The target was acyl carrier protein from Bacteroidales.

Target sequence: IFTMEINEFIEKFAEVVEVEDASALNADTKFRDLDEWSSLAGLSVITMFDEDFNVELTVAEFRQAVTVGDLYNMLEK

Starting antibody Fv, numbered sequentially along each chain: VH: EVQLQESGPSLVKPSQTLSLTCSVTGDSITKGSWNWIRKFPGNKLEYMGYIIYSGGTYYNPSLESRISITRDTSKNQYYLQLNSVTTEDTATYFCARDGSLTLGGYWGQGTTLTVSS VL: QAVVTQESALTTSPGETVTLTCRSSTGAVANGYVANWVQEKPDHLFTGLIGGTSNRLPGVPARFSGSLIGDKAALTITGAQTEDEAIYFCALLSEDDMVFGGGTKLTVL

Here is the predicted structure of the unmutated complex.
């Protein structure tokens, strides 16, 4: 069951990745293009899925995501 | 408890297509990510590719021209197809399921394939 | 693509502590990789031990632990048992790479 609005997800994502200006993010943002992005940020996002949303997200599943919206949709995978 | 079981031929002739099945019980392949890994003689492991819950796939670039990974969610099975095999493809083939930051948390028993005339 | 290097063989004795290591040709493991450790016993029996560099998988005995030591990932067996005689593979994972090491044969005498 879907329990979170996309804007709430974007705020949490921005916090985890330490994005300077979260207001510039939306569902179409290609997150690997962010200046703050690194492979360590990816590991933090996977951890966020487990710890904050109780969703198992594998490295393989994460690799298939391109946009923030893709990640959001993975909450209901 | 998730269990994975490989099945398919044990002998294939060069230039033929290898087709293997992974049957999964105890979990649904519509969740998570599902791998093929092979072990060559001499203890070398090679990651071949995966299929994830949405049907998205990844193939090791060394195999990309020859490999296909598909699934049948109604049977809870996923498949490996490897075209144009040579004796270099002789190996034990494993299916495996990942955890979050874990490659191959659960492995099948493996199936040994020999490519020989 | 990275080359992942492990000791080819190590020998230990029951009750001893032994540490296996795993390094990347591209740099420190901590810089963008998580390490995984799997155990292979005869015949082709693979069991996952450690994921996320330090997280013991369910059912894995507490004597197995994962860590980083310098630039390398490490698997430590504290109080090795004869049943721990096996081949141990590390895998280094990032969003760009999924690479296995060559495996370490651990002999327990």
């Amino acid at each position: 069951i879907f329990t979170m609005e996309i804007n709430e997800f974007i705020e949490k994502f921005a916090e985890v990745v330490e994005v300077e200006d979260a207001s510039a993010l939306n569902a179409d943002t290609k997150f690997r293009d962010l200046d703050e992005w690194s492979s360590l940020a990816g590991l933090s996002v996977i951890t966020m899925f487990d710890e904050d949303f109780n969703v198992e997200l594998t490295v393989a599943e994460f690799r298939q995501a391109v946009t923030v919206g893709d990640l959001y949709n993975m909450l209901e995978k | 408890e998730v269990q994975l079981q490989e099945s398919g031929p044990s002998l294939v002739k060069p230039s033929q297509t290898l087709s293997l099945t992974c049957s999964v019980t105890g979990d649904s392949i519509t969740k998570g990510s599902w791998n093929w890994i092979r072990k060559f003689p001499g203890n070398k492991l090679e990651y071949m590719g995966y299929i994830i819950y949405s049907g998205g796939t990844y193939y090791n670039p060394s195999l990309e021209s020859r490999i296909s990974i598909t699934r049948d969610t109604s049977k809870n099975q996923y498949y490996l197809q490897l075209n144009s095999v040579t004796t270099e493809d002789t190996a034990t083939y494993f299916c495996a399921r990942d955890g979050s930051l874990t490659l191959g948390g659960y492995w099948g028993q493996g199936t040994t394939l020999t490519v020989s005339s | 693509q990275a080359v992942v290097t492990q000791e080819s063989a190590l020998t230990t004795s029951p009750g001893e502590t032994v540490t296996l290591t795993c390094r990347s040709s591209t740099g420190a493991v901590a810089n963008g990789y998580v390490a995984n450790w799997v155990q292979e016993k005869p015949d082709h029996l693979f069991t996952g031990l450690i994921g996320g560099t330090s997280n013991r998988l369910p059912g894995v005995p507490a004597r197995f632990s994962g860590s980083l030591i310098g630039d390398k990932a490490a698997l430590t067996i504290t109080g090795a048992q004869t049943e721990d005689e096996a081949i141990y593979f590390c895998a280094l994972l990032s969003e760009d790479d999924m690479v296995f090491g060559g495996g370490t044969k651990l002999t327990v005498l």

All structures and effects described here were predicted by a model, and binding was never measured.

## Variant 1: VH S33E

VH S33E was computed to be unfavorable, and the starting design remained the baseline. The serine, in CDR-H1, had made a hydrogen bond to target T58. With glutamate, the binder could not be placed reliably. A longer, charged side chain may fit poorly here, but there were no dependable contacts to confirm this.

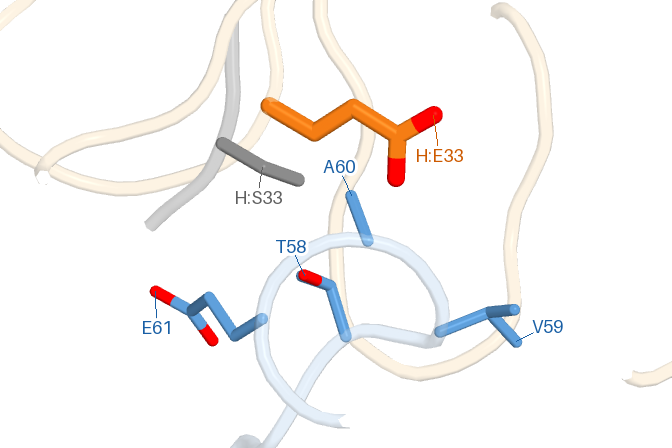
VH S33E is shown near target T58, V59, A60 and E61, with the old side chain gray, the new one orange and target residues blue. These views use one predicted model apiece and draw its polar contacts as dashes; the text counts only contacts that most of the models share.

## Variant 2: VH D98G

Predicted affinity was essentially unchanged by VH D98G, which was not kept. The CDR-H3 aspartate had rested against target T58, which glycine only grazed. Elsewhere, VL E95 lost its packing with target R32 and its hydrogen bond to target W37. The contacts did not explain why these losses cost so little.

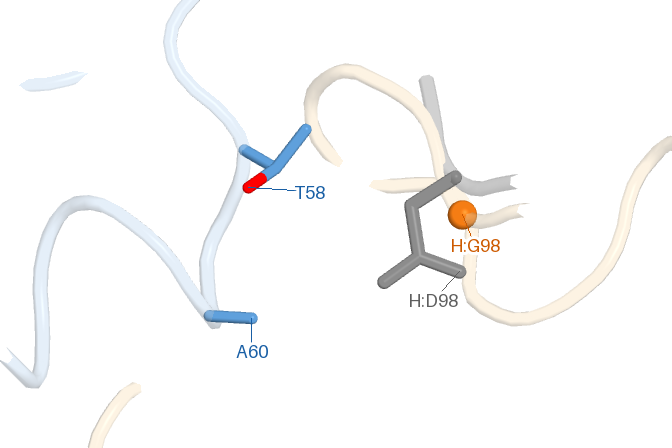
VH D98G is shown with target T58 and A60.

## Variant 3: VH I52T

VH I52T was expected to neither help nor hurt, so the baseline stood. Isoleucine in CDR-H2 had touched target A60, E61 and Q64. The smaller threonine kept A60 and E61 but no longer reached Q64, and VH Y50 also stopped packing there. Packing against target Q64 therefore seemed dispensable in this setting.

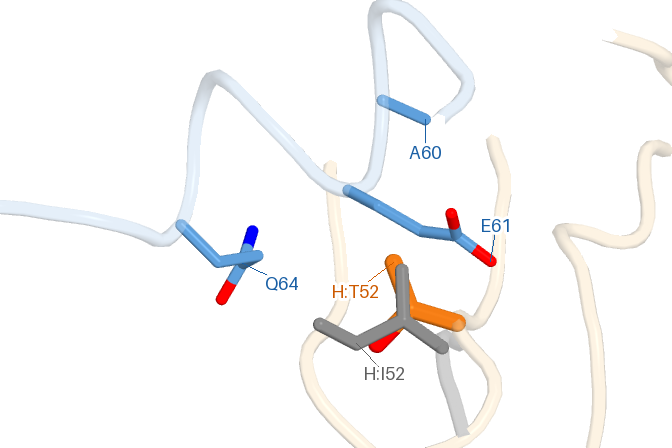
VH I52T appears beside target A60, E61 and Q64.

## Variant 4: VH S100A and VL S94R

Together, VH S100A and VL S94R were computed to be neutral, and neither was carried forward. In CDR-H3, alanine preserved the hydrogen bond to target E56, which used the binder's backbone and needed no hydroxyl, and added packing against that residue. In CDR-L3, serine had lightly brushed target V59 and R63, while arginine brushed only R63. VH Y50 gained contact with target R63, without an evident net benefit.

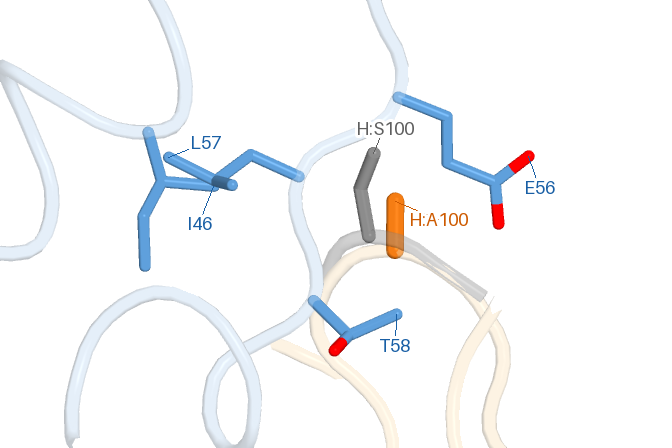
VH S100A is drawn with target I46, E56, L57 and T58.

## Variant 5: VH G32S and VL G32R

With VH G32S and VL G32R, predicted affinity was higher, and both entered the baseline. The CDR-H1 serine retained glycine's backbone hydrogen bond to target E61. The CDR-L1 arginine, like its predecessor, only skimmed target S39 and L40, though it now reached L43 as well. Target Q64 lost its packing with VH Y50 and its bond to the VH T57 backbone. These contacts did not account for the gain, and neither substitution was tested alone.

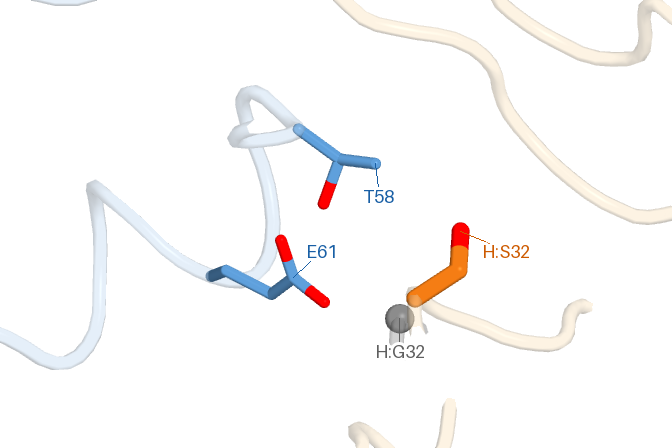
VH G32S is shown next to target T58 and E61.

## Variant 6: VL M98T

VL M98T was expected to enhance affinity and was carried forward. The CDR-L3 methionine had made only glancing contact with target R63, whereas threonine formed a hydrogen bond to it. The backbones of VL S94 and D97 also bonded to R63, and VH T57 regained its backbone bond to target Q64. A short, hydroxyl-bearing side chain probably suited the arginine and let the loop settle around it.

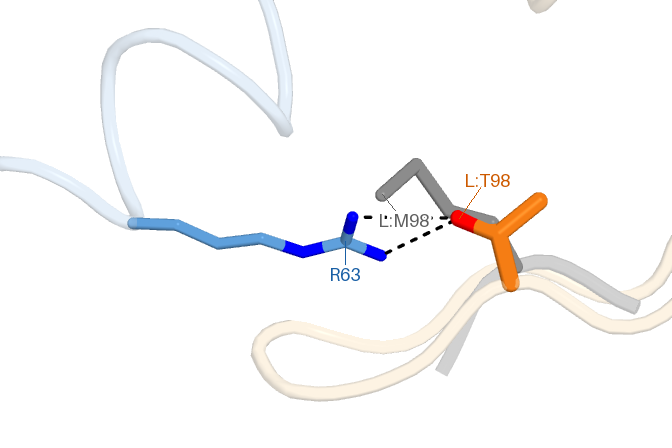
VL M98T is shown with target R63.

## Variant 7: VH Y50L

The VH Y50L variant was expected to be a weaker binder than the baseline and was dropped. The CDR-H2 tyrosine had lain against target A60 and Q64, hydrogen bonding to the A60 backbone and to Q64. Leucine, which has no hydroxyl, kept only the packing with A60. A new backbone bond from VH S33 to target E61 apparently did not make up for the lost reach and polarity.

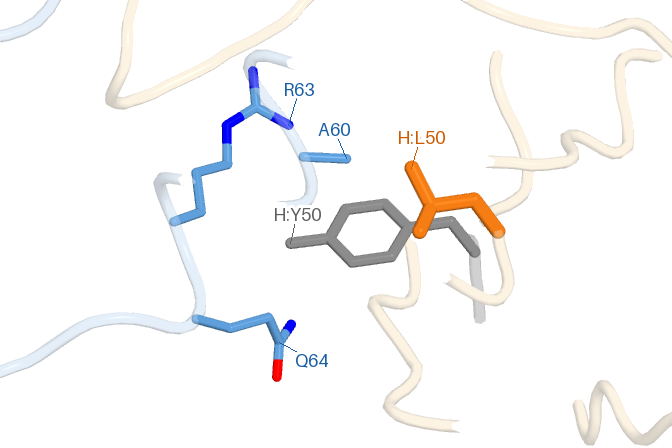
VH Y50L appears with target A60, R63 and Q64.

## Variant 8: VH I52L and VH D98H

Combining VH I52L with VH D98H was computed to be strongly unfavorable, and the baseline was retained. Isoleucine had contacted target A60, E61 and Q64, and aspartate had contacted target T58. The variant gave no trustworthy bound arrangement. Since both positions had tolerated smaller residues, altered branching or added bulk may have been the problem, but the substitutions could not be judged separately.

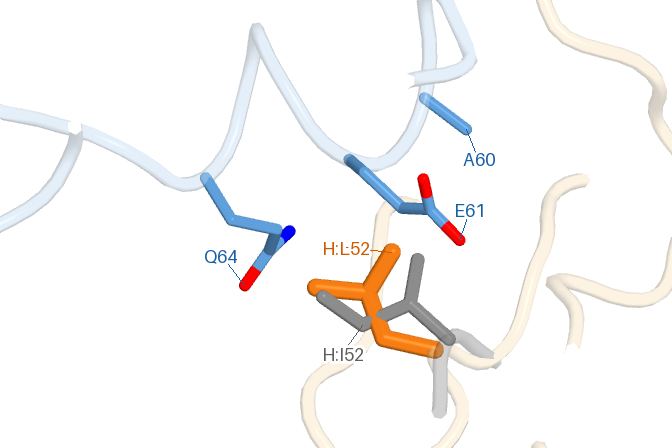
VH I52L is overlaid on the earlier design's pose, near target A60, E61 and Q64.

## Variant 9: VH S33V

VH S33V was expected to reduce affinity and was not adopted. In this baseline, serine sat against target T58 and hydrogen bonded to both T58 and E61. Valine exchanged these interactions for packing with target A60. Contacts from VH I52 to target A60 and from VH D98 to target T58 disappeared, as did the VH S100 backbone bond to target E56. Taken with the glutamate result, this suggested a site suited to a small hydroxyl side chain.

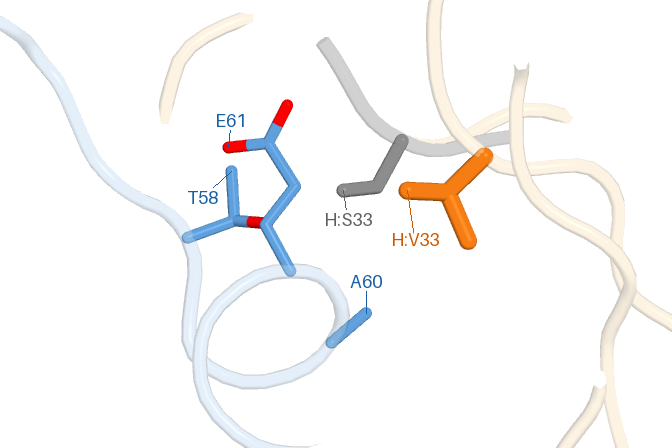
VH S33V is drawn beside target T58, A60 and E61.

## Variant 10: VH S33W and VH S100H

Predicted affinity was much lower with VH S33W and VH S100H, and both were discarded. VH S33 had bonded to target T58 and E61, while VH S100 had bonded to target E56 and the backbone of L57. The model could not settle on a reliable complex. Rings in place of these small serines plausibly crowded the interface, although the share of each was unknown.

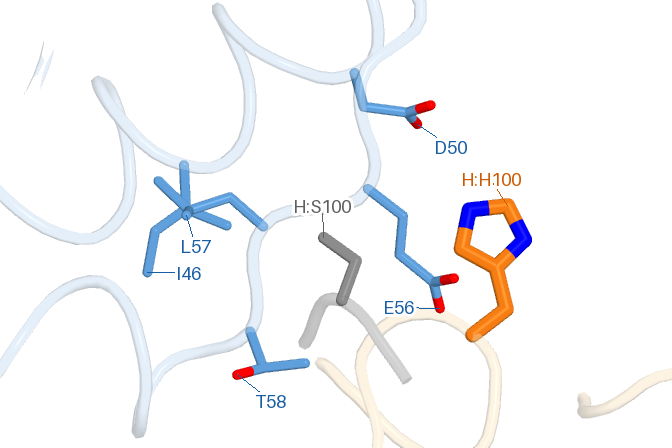
VH S100H is superimposed on the earlier design's pose, with target I46, D50, E56, L57 and T58.

## Variant 11: VL E95Q

VL E95Q was expected to enhance affinity greatly, and this variant became the baseline. The CDR-L3 glutamate had formed a salt bridge with target R32 and touched target G42 and F62. Glutamine gave up the salt bridge, extended the packing to target W37 and S39, and hydrogen bonded to the target backbone at S38, A41 and G42. Its own backbone bond to target R63 persisted. VL N31 gained a backbone bond to target S39, while VH S100 lost its bond to target L57.

Unlike a carboxylate, an amide can donate as well as accept hydrogen bonds, and it is less costly to bury. That likely made it a better match for a site lined with backbone groups.

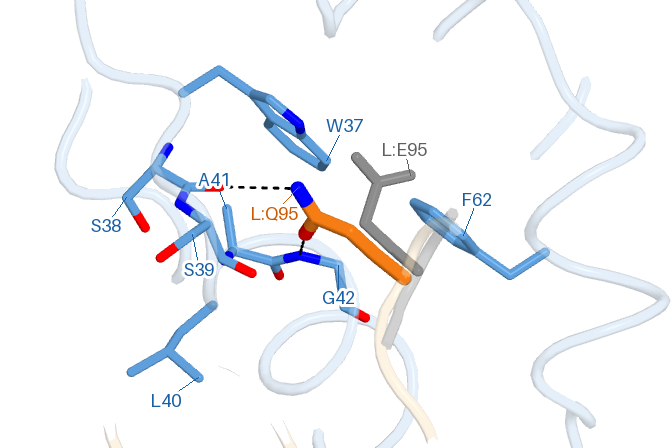
VL E95Q is shown among target W37, S38, S39, L40, A41, G42 and F62.

## Variant 12: VH K31S

VH K31S left predicted affinity about where it was and was not retained. The CDR-H1 lysine had no consistent target contact. Serine made a backbone hydrogen bond to target K77, and VH S33 gained a bond to target E61. These may have been worth little more than the bonds to water they replaced.

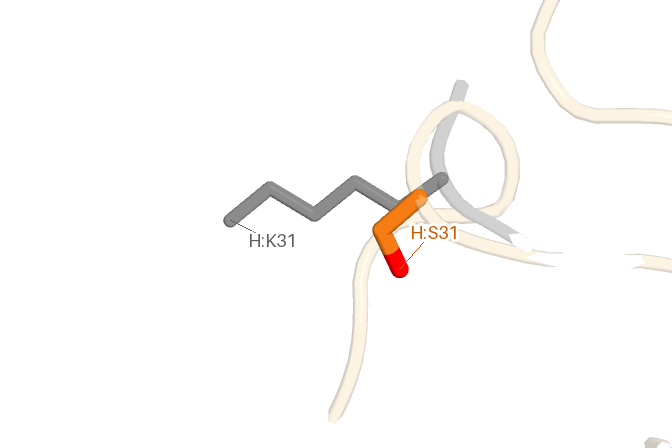
VH K31S is shown with no target residue close enough to draw.

## Variant 13: VH S100E and VL R32M

The pairing of VH S100E and VL R32M was expected to hurt substantially, so the baseline stayed. Glutamate lost serine's backbone bond to target E56 and pressed against target D50, bringing negative charges together. VL R32 had grazed target S39, L40 and L43, but methionine grazed only S39. VL V34 gained contact with target L43, while VL N31 lost its bond to target S39 and VL Q95 lost its hold on target G42. Charge repulsion was a plausible contributor, though it was not isolated from the VL substitution.

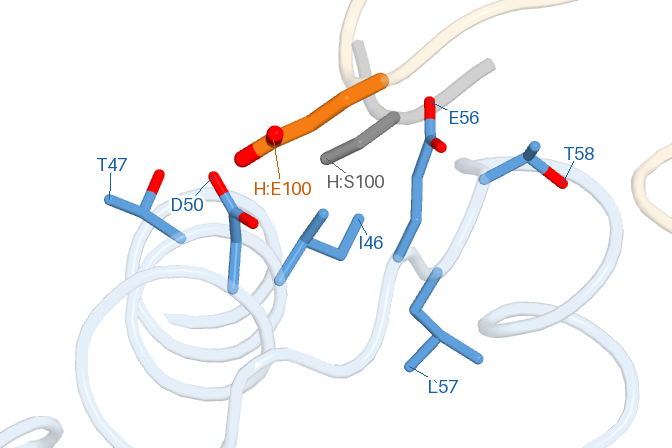
VH S100E appears with target I46, T47, D50, E56, L57 and T58.

## Variant 14: VL T98I

VL T98I was computed to be highly unfavorable, and threonine was kept. Isoleucine lay against target R63 but could not supply threonine's hydrogen bond. VH Y50 bonded to R63 instead, and the backbones of VL A30 and Y33 replaced VL N31 in bonding to target S39. The VH S100 bond to target E56 and the VL Q95 contact with target W37 were lost. As with methionine, a larger nonpolar side chain seemed a poorer partner for the arginine.

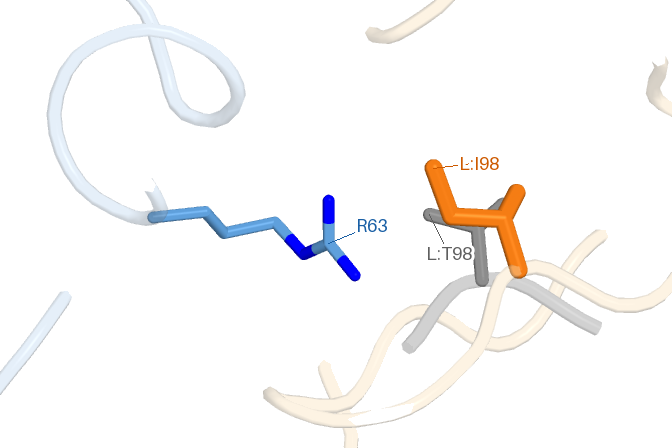
VL T98I is shown beside target R63, with the old binder overlaid on the new pose.

## Variant 15: VL S94Q

With VL S94Q, the design was expected to be a much weaker binder, and it was set aside. Glutamine preserved the backbone bond to target R63, but neighboring VL Q95 lost its packing with target W37 and its bond to the S38 backbone. VH S33 stopped packing against target T58, while VH S100 gained contact with target E56. The longer side chain may have disturbed the seating of CDR-L3.

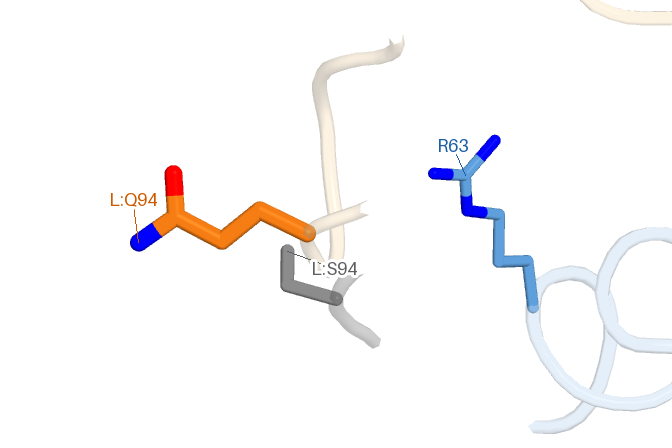
VL S94Q is drawn near target R63, with the old binder superimposed on the new pose.

## Variant 16: VL S94K

Predicted affinity was far lower for VL S94K, which was not kept. Serine had bonded through its backbone to target R63, but the lysine variant could not be positioned with confidence, leaving no contacts to interpret. Arginine had been tolerated here alongside VH S100A, so length may have become a liability only after VL T98 and Q95 changed how the loop engaged the target.

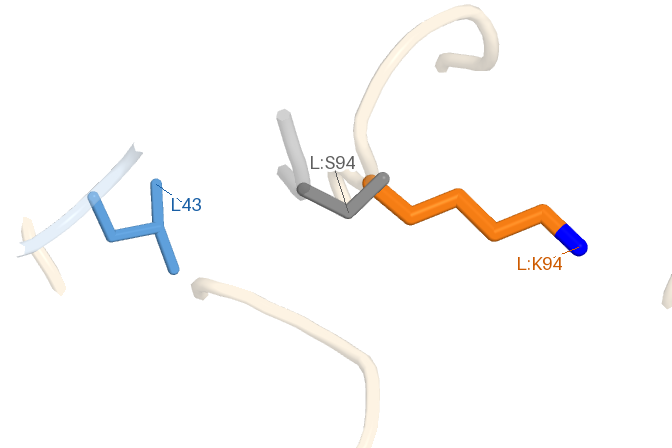
VL S94K is overlaid on the earlier design's pose, near target L43.

## Final design and predicted preferences

The best design was variant 11, carrying VH G32S and VL G32R, M98T and E95Q. It was expected to be a much stronger binder than the start, and its interface was modelled with confidence.

Final sequence: VH: EVQLQESGPSLVKPSQTLSLTCSVTGDSITKSSWNWIRKFPGNKLEYMGYIIYSGGTYYNPSLESRISITRDTSKNQYYLQLNSVTTEDTATYFCARDGSLTLGGYWGQGTTLTVSS VL: QAVVTQESALTTSPGETVTLTCRSSTGAVANRYVANWVQEKPDHLFTGLIGGTSNRLPGVPARFSGSLIGDKAALTITGAQTEDEAIYFCALLSQDDTVFGGGTKLTVL

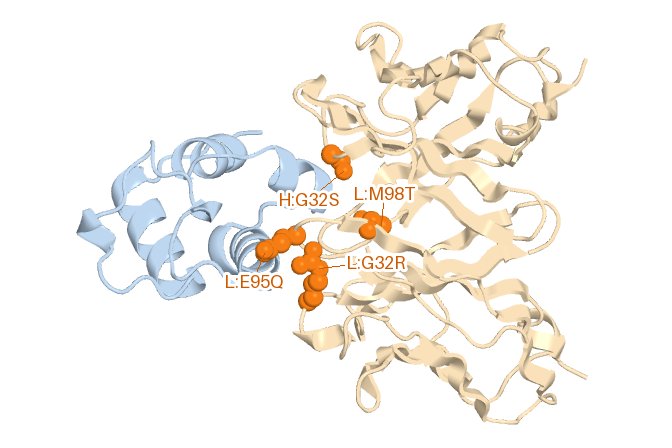
The final complex is shown with the target pale blue, the binder pale orange and side chains that differ from the start as orange spheres.

In VL, the predictions favored a neutral amide at position 95, bonding to the target backbone between S38 and G42, and a small hydroxyl side chain at 98, engaging target R63 alongside the backbones of VL S94 and D97. In VH, they favored serine at 33 against target T58 and tyrosine at 50 against target A60 and Q64. VH S32 and VL R32 were supported only as a pair. The VH R97 salt bridge to target E56, VH Y53 against target E61 and K77, and VH L101 against target I46 also formed part of the interface but were never varied.

The predictions disfavored nonpolar replacements for the hydroxyl residues at VH 33, VH 50 and VL 98, and long side chains at VL 94 in the final loop. On the weaker evidence of paired substitutions, they also argued against bulk at VH 98 or 100 and against negative charge near target D50.